# Mutating a minibinder against a hemerythrin-like protein

The target is a hemerythrin-like domain-containing protein from Bacteroidota.

Target sequence: MALKRDEALQPLSRQHHQGLLVSLFLSNGLKKGVASKPMRDFILQFWQDDLLKHFEAEEQVLVPFAKPYAILEPLITRMLLEHQQIVLLINRINNEARAEQLETIKEFADKLEQHIRFEERELFEQMQISLSAEDMSVLNFAFSAQTEKDFCVRYPDKFWE

Starting binder: MTPAEKLQDELVKELAEFAKKHGLEGFNEDHLRFIFRKVAEGKSDEEAIENFKTLYKLMSKVLEKKANQ

Structure prediction before any mutation:
């Protein structure tokens, strides 16, 4: 059966698809022996162009609507913790010596994939059950007003190919 | 201050005051201003004004329902 994602959350799920492609392309680059610099530049550009804004939308728009529902509290707590962990990995990639970057890139790719799967399979599933139709109407309007970009399609250095 | 910025400020403050009055802690001025800014991003002032009016109506329904529960 196809996943039934509420229209209000579909823009975020499309952004999650781009994130899963980022993780896959990093894994492919690592397998092919691509140098750390092109993969590092890819991660930093992804953070600046897409991922930061995605985290902001989840933290600043979704969280207020989730707060009234106690069943969502542990899921929101996990989301916020994992966002911090991913930001720490990005900071390490930006500041580390070259010799350490490949291992951090692998950690980032793995953590990003696991985080996205958690949000899709657990958080978003429970939000669809718990939020009201009125909540979803606001979220739908707020997220559908955004212009969406296909980061992986537009990124010029396709090192993973 | 542009008319769009003035309207945004008025609507955000009104919703935040209603939420505070009714103990709806998740809907403070900072979070509401973020949401209002999101629906205006990349829009002309005229389109932003229309989006602010729509968002205000939708948020009012959310807050009124939660206040009556």
């Amino acid at each position: 059966m196809a996943l039934k994602r509420d229209e209000a959350l579909q823009p975020l799920s499309r952004q999650h698809h781009q994130g899963l492609l980022v993780s896959l392309f990093l894994s492919n680059g690592l397998k092919k022996g691509v140098a750390s610099k092109p993969m590092r530049d890819f991660i930093l550009q992804f953070w600046q162009d897409d991922l930061l804004k995605h985290f902001e939308a989840e933290e600043q728009v979704l969280v207020p609507f989730a707060k009234p529902y106690a069943i969502l509290e542990p899921l929101i707590t996990r989301m916020l913790l994992e966002h911090q962990q991913i930001v720490l990995l990005i900071n390490r990639i930006n500041n580390e010596a070259r010799a350490e970057q490949l291992e951090t890139i692998k950690e980032f790719a793995d953590k990003l994939e696991q985080h996205i799967r958690f949000e899709e399979r657990e958080l978003f599933e429970q939000m669809q059950i718990s939020l009201s139709a009125e909540d979803m109407s606001v979220l739908n309007f707020a997220f559908s007003a955004q212009t969406e970009k296909d980061f992986c399609v537009r990124y010029p250095d396709k090192f993973w190919e | 201050m542009t008319p769009a910025e003035k309207l945004q400020d008025e609507l955000v403050k009104e919703l935040a005051e209603f939420a505070k009055k009714h103990g709806l802690e998740g809907f403070n001025e900072d979070h509401l201003r973020f949401i209002f800014r999101k629906v205006a991003e990349g829009k002309s002032d005229e389109e932003a004004i229309e989006n602010f009016k729509t968002l205000y109506k939708l948020m009012s329904k959310v807050l009124e329902k939660k206040a009556n529960q």

Every structure and binding change here is predicted by computation, and none is measured.

## Candidate 1: F27S and N51G

With F27S and N51G, the predicted complex is far less stable than with the starting binder, which remains the current lead. The binder's loop residue F27 rests against target P64 and F65, whereas serine makes no lasting contact. In binder helix 3, glycine only grazes target F141, where N51 sits snugly. Binder H31 also loses target Q60, although I35 picks up target F65. Both mutations remove contact surface, so either could be responsible.

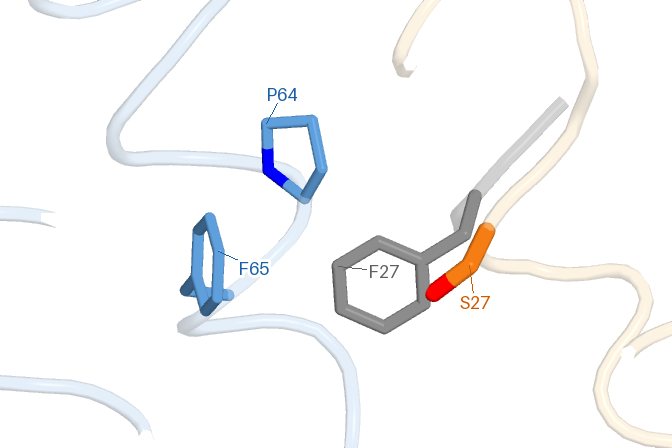
F27S beside target P64 and F65, with the old side chain gray, the new one orange and target residues blue. Dashes in these pictures mark polar contacts in a single prediction; the text counts only contacts that most of the models share.

## Candidate 2: N51D and L55K

Carrying N51D and L55K, the binder is predicted to interact far more weakly than the current lead. Both original helix 3 residues lie against target F141, and the variant cannot be placed reliably on the target. Surrounding an aromatic ring with charges plausibly costs too much, since charged groups must shed water to be buried.

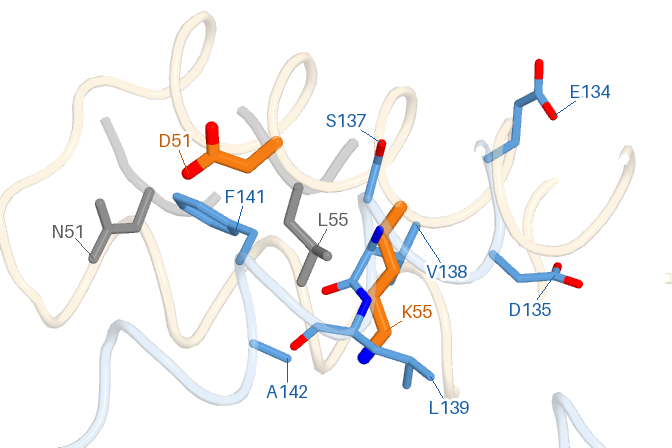
N51D and L55K, overlaid on the earlier design's pose, near target V138, F141 and A142.

## Candidate 3: M59Q and V62S

Against the current lead, M59Q with V62S loses heavily on predicted binding. In binder helix 3, M59 meets target F65 and V138, while V62 meets target F65 and E134. The variant has no dependable binding geometry to inspect, but making both residues polar probably strips the hydrophobic cover from target F65.

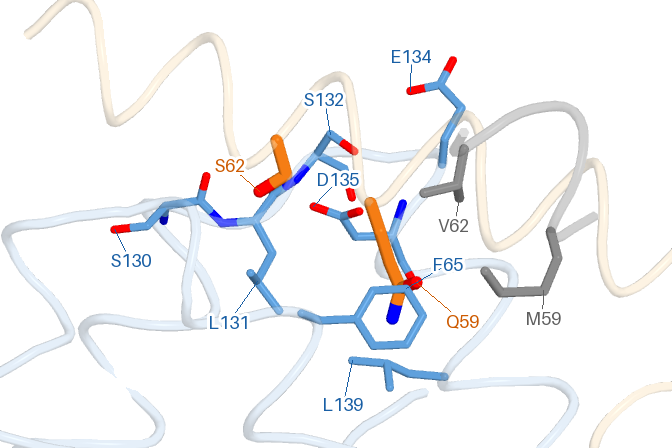
M59Q and V62S, overlaid on the earlier design's pose, near target F65, E134 and D135.

## Candidate 4: E41L and L58V

With E41L and L58V present, the binder's hold is expected to loosen sharply. Binder loop position 41 makes no persistent target contact with either side chain. On helix 3, L58 spans target S137, V138 and F141, but valine reaches only V138, and binder V62 loses target F65. That suggests the shorter side chain at 58 is the problem, though the pair does not isolate it.

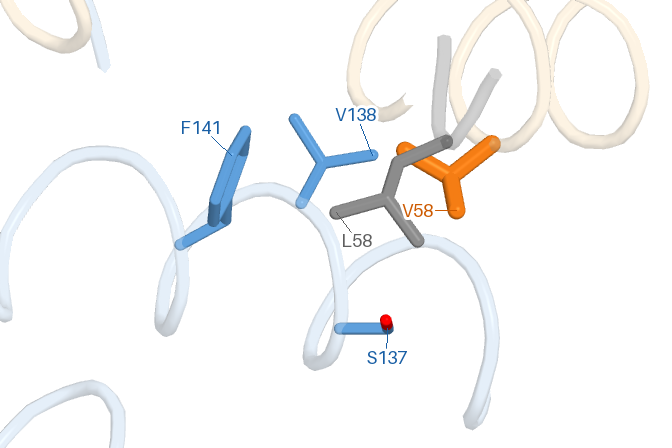
L58V with target S137, V138 and F141.

## Candidate 5: L58I and K65H

The L58I and K65H variant is one to drop, with much worse predicted binding. Isoleucine keeps target V138 but loses S137 and F141, perhaps because it branches closer to the backbone than leucine. Farther along helix 3, histidine gives up the salt bridge from K65 to target E134. Binder V39 also loses target A142, and binder V62 loses target F65.

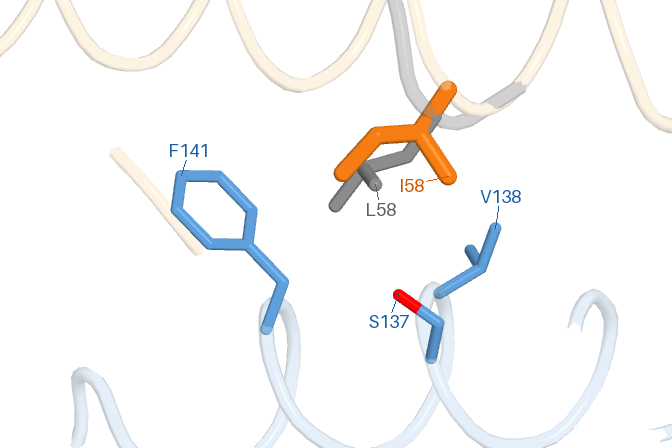
L58I with target S137, V138 and F141.

## Candidate 6: H31F and L55I

H31F and L55I do essentially nothing to predicted binding, so the current lead stays. In binder helix 2, H31 hydrogen bonds to target Q60 and touches P64. Phenylalanine keeps P64 and trades Q60 for target F65, so added nonpolar contact may offset the missing bond. Isoleucine at binder position 55 preserves leucine's contact with target F141.

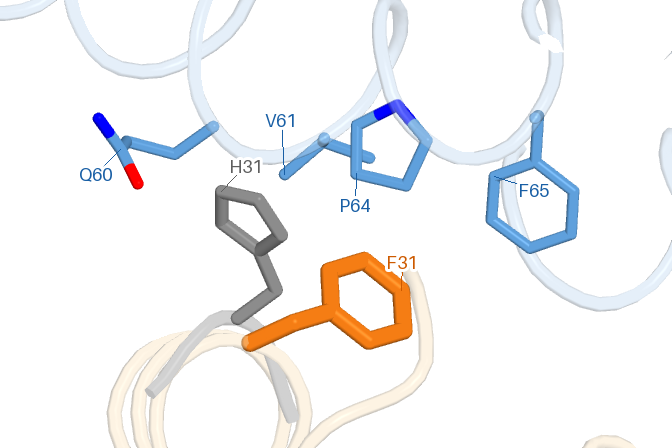
H31F with target Q60, V61, P64 and F65.

## Candidate 7: F34M and L58I

After F34M and L58I, the modelled complex is much less stable. The ring of F34, on binder helix 2, covers target E56, Q60 and V61, while methionine retains only Q60. Binder I58 keeps target V138 and F141 this time but misses S137. Binder M59 loses target V138, and V62 shifts from target F65 to V138, suggesting that helix 3 fits differently. A new salt bridge from binder R37 to target E56 does not rescue the pair.

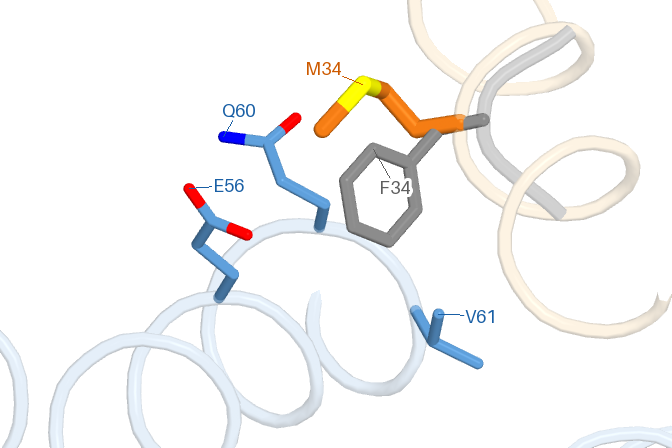
F34M with target E56, Q60 and V61.

## Candidate 8: F34N and K66Y

With F34N and K66Y, the computed interaction roughly matches that of the current lead, and neither mutation is kept. Asparagine touches only target Q60. On helix 3, K66 hydrogen bonds to target Y69 and forms a salt bridge with D135; tyrosine hydrogen bonds to both and leans against target P68 and Y69.

Elsewhere, binder I35 gains target F65, and binder K38 gains target V61 and A142. Binder H31 loses target Q60, and binder K65 loses its salt bridge. These gains and losses may simply cancel.

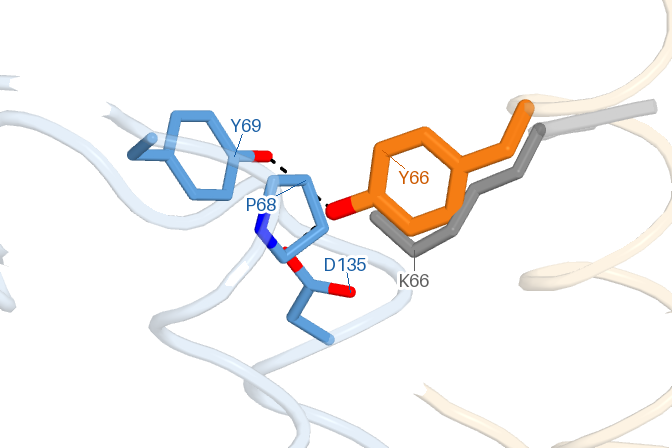
K66Y with target P68, Y69 and D135.

## Candidate 9: F27I and L58N

F27I with L58N falls far behind the current lead on predicted binding. Isoleucine loses target F65 and only brushes P64, while asparagine skims the target's S137, V138 and F141. Binder K38 gains target Q146, but that seems a poor exchange for two well-fitted hydrophobic side chains.

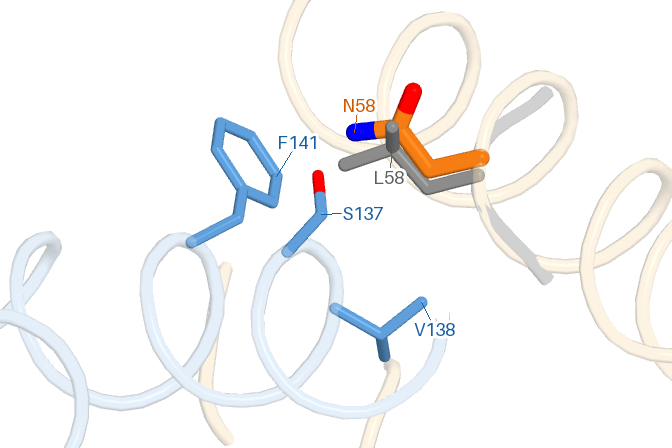
L58N with target S137, V138 and F141.

## Candidate 10: F34L and K43Y

Given F34L and K43Y, the binder's grip is predicted to loosen. Leucine keeps target Q60 but loses E56 and V61, and binder H31 loses its hydrogen bond to Q60. At binder loop position 43, tyrosine preserves lysine's hydrogen bond to the backbone of target A145 and adds packing there. The lost contacts make F34L the likelier cause.

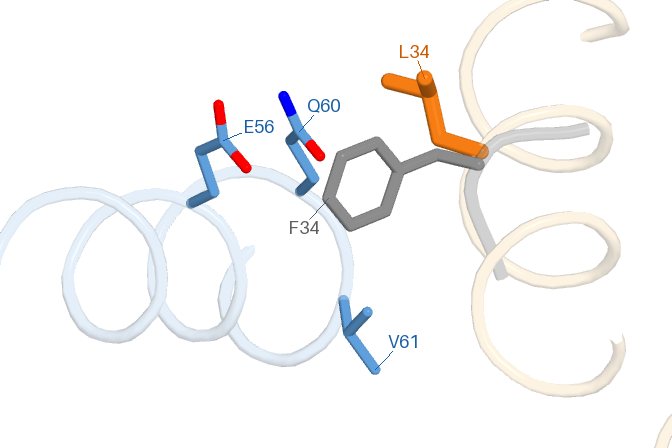
F34L with target E56, Q60 and V61.

## Candidate 11: F27Y and N51Y

The F27Y and N51Y variant is a discard, predicted to bind far worse. Although Y27 adds just a hydroxyl, it hardly engages target P64 and F65, and binder H31 again loses target Q60. Binder Y51 keeps target F141 and adds A145. One reading is that the nonpolar patch facing position 27 accommodates a hydroxyl poorly, but Y51 could also be costly.

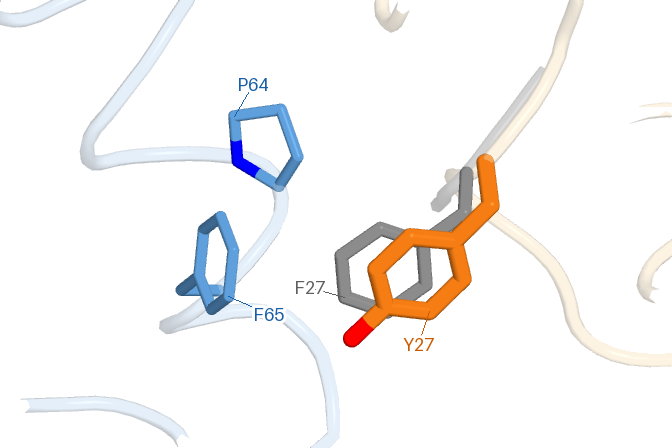
F27Y with target P64 and F65.

## Candidate 12: V39A and N51R

V39A and N51R improve predicted binding, and this candidate becomes the current lead. In binder helix 2, V39 touches target F141, A142 and A145, while alanine keeps only F141. Arginine maintains N51's contact with target F141 and adds hydrogen bonds to that residue's backbone and to target S144. Binder K43 also settles against target A145.

Arginine plausibly suits this spot because its long stem can lie along the ring while its tip reaches polar partners. Alanine may make room, but neither mutation is tested alone.

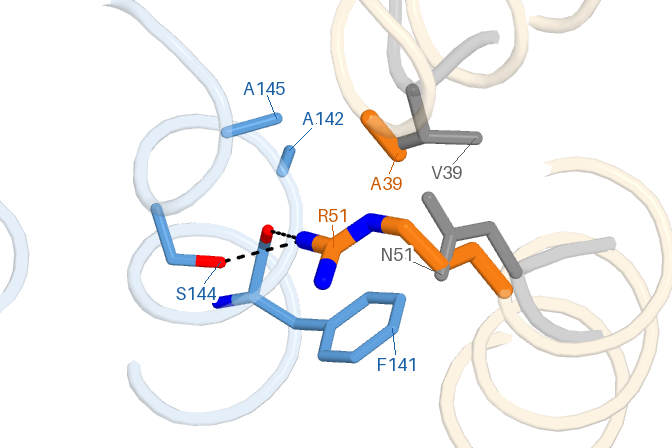
V39A and N51R with target F141, A142, S144 and A145.

## Candidate 13: F27D and A40G

Following F27D and A40G, the computed complex is far less stable than that of the new lead. Aspartate loses target P64 and F65, a nonpolar surface that probably disfavors a charge. Glycine removes A40's faint contact with target A145 and may destabilize binder helix 2. Binder H31 and K38 lose target Q60 and F143, respectively, while binder I35 gains target F65.

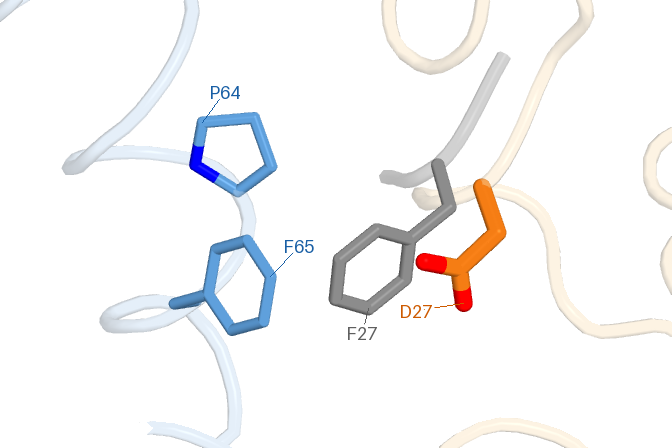
F27D with target P64 and F65.

## Candidate 14: R51Y and L58W

Carrying R51Y and L58W, the binder has a much weaker predicted interaction than the current lead. Tyrosine still touches target F141 but lacks arginine's hydrogen bonds. In this lead, L58 meets target S137 and F141; tryptophan retains only S137, suggesting that extra bulk fits poorly. Binder H31 and K43 also lose their packing against target Q60 and A145, respectively.

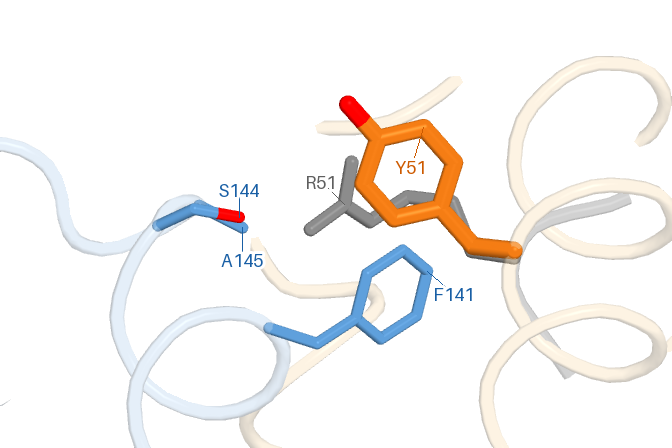
R51Y with target F141, S144 and A145.

## Candidate 15: I35W and T54F

Against the current lead, I35W with T54F is predicted to lose by a wide margin. I35 on binder helix 2 touches target V61, and T54 on helix 3 touches target F141. Large aromatics may crowd these positions, but the variant's placement is too uncertain for contacts to explain the result.

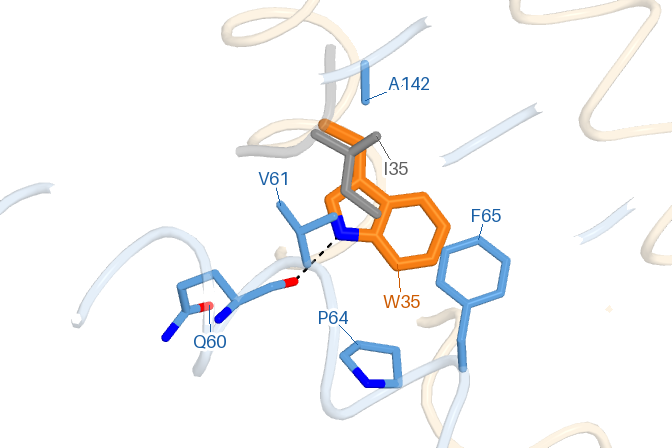
I35W, overlaid on the earlier design's pose, near target Q60, V61, P64 and F65.

## Candidate 16: G26Y and F34Y

With G26Y and F34Y in place, the binder's hold is expected to tighten, and both are kept. Binder loop residue G26 only grazes target P64 and K67, whereas tyrosine lies against both and reaches P68. Binder Y34 preserves the contacts that F34 makes in the current lead, with target E56, A57, Q60 and V61, and adds a hydrogen bond to the A57 backbone. Each extends the existing interface, so either or both may supply the gain.

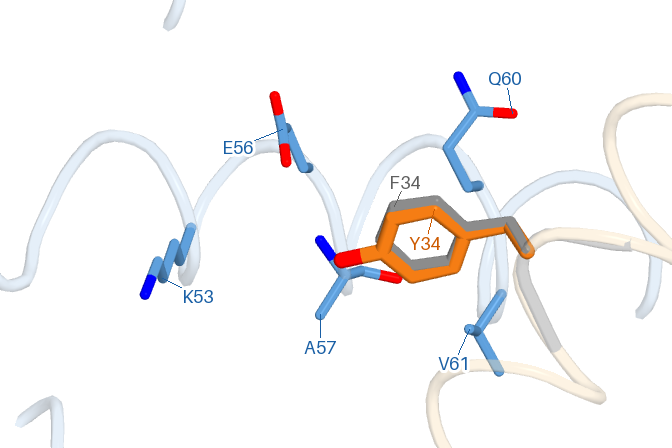
F34Y with target E56, A57, Q60 and V61.

## The final design and what this target wants

Candidate 16 is the best design overall, carrying G26Y, F34Y, V39A and N51R. Its interface is modelled with confidence, and its predicted binding is far better than that of the starting binder.

Final sequence: MTPAEKLQDELVKELAEFAKKHGLEYFNEDHLRYIFRKAAEGKSDEEAIERFKTLYKLMSKVLEKKANQ

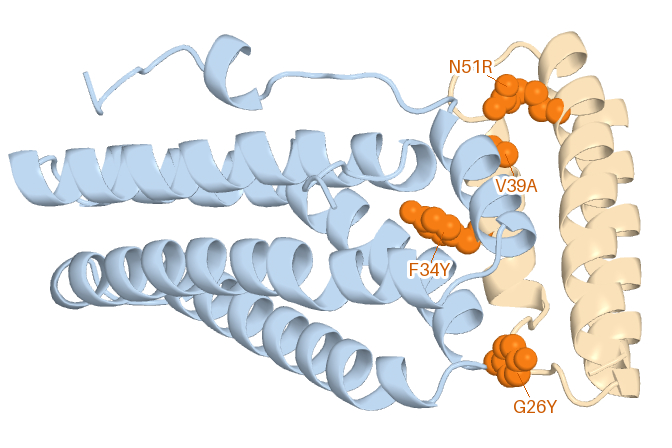
The final complex, with the target pale blue, the binder pale orange and side chains changed from the start as orange spheres.

The predictions favor a closely fitted hydrophobic core: binder F27 against target P64 and F65, binder M59 and V62 around that same F65, and binder L55 and L58 around target F141. Phenylalanine at 27 and leucine at 58 look especially worth preserving. Every candidate replacing either fares far worse, even with similar side chains, though always alongside a second mutation. Position 55 appears to accept isoleucine.

Around that core, the predictions favor side chains that add surface or hydrogen bonds while keeping existing contacts. These are tyrosines at binder positions 26 and 34, and arginine at 51, paired with alanine at 39, reaching target F141 and S144. The polar contacts of binder H31, K65 and K66 seem more negotiable, since candidates that exchange them for other contacts can tie.

The modelled results argue against putting charged or small polar residues into the core, adding large aromatics at binder positions 35 and 54 together, or giving up the ring at 34 without compensation elsewhere. New contacts at the edge do not appear to pay for a damaged hydrophobic fit.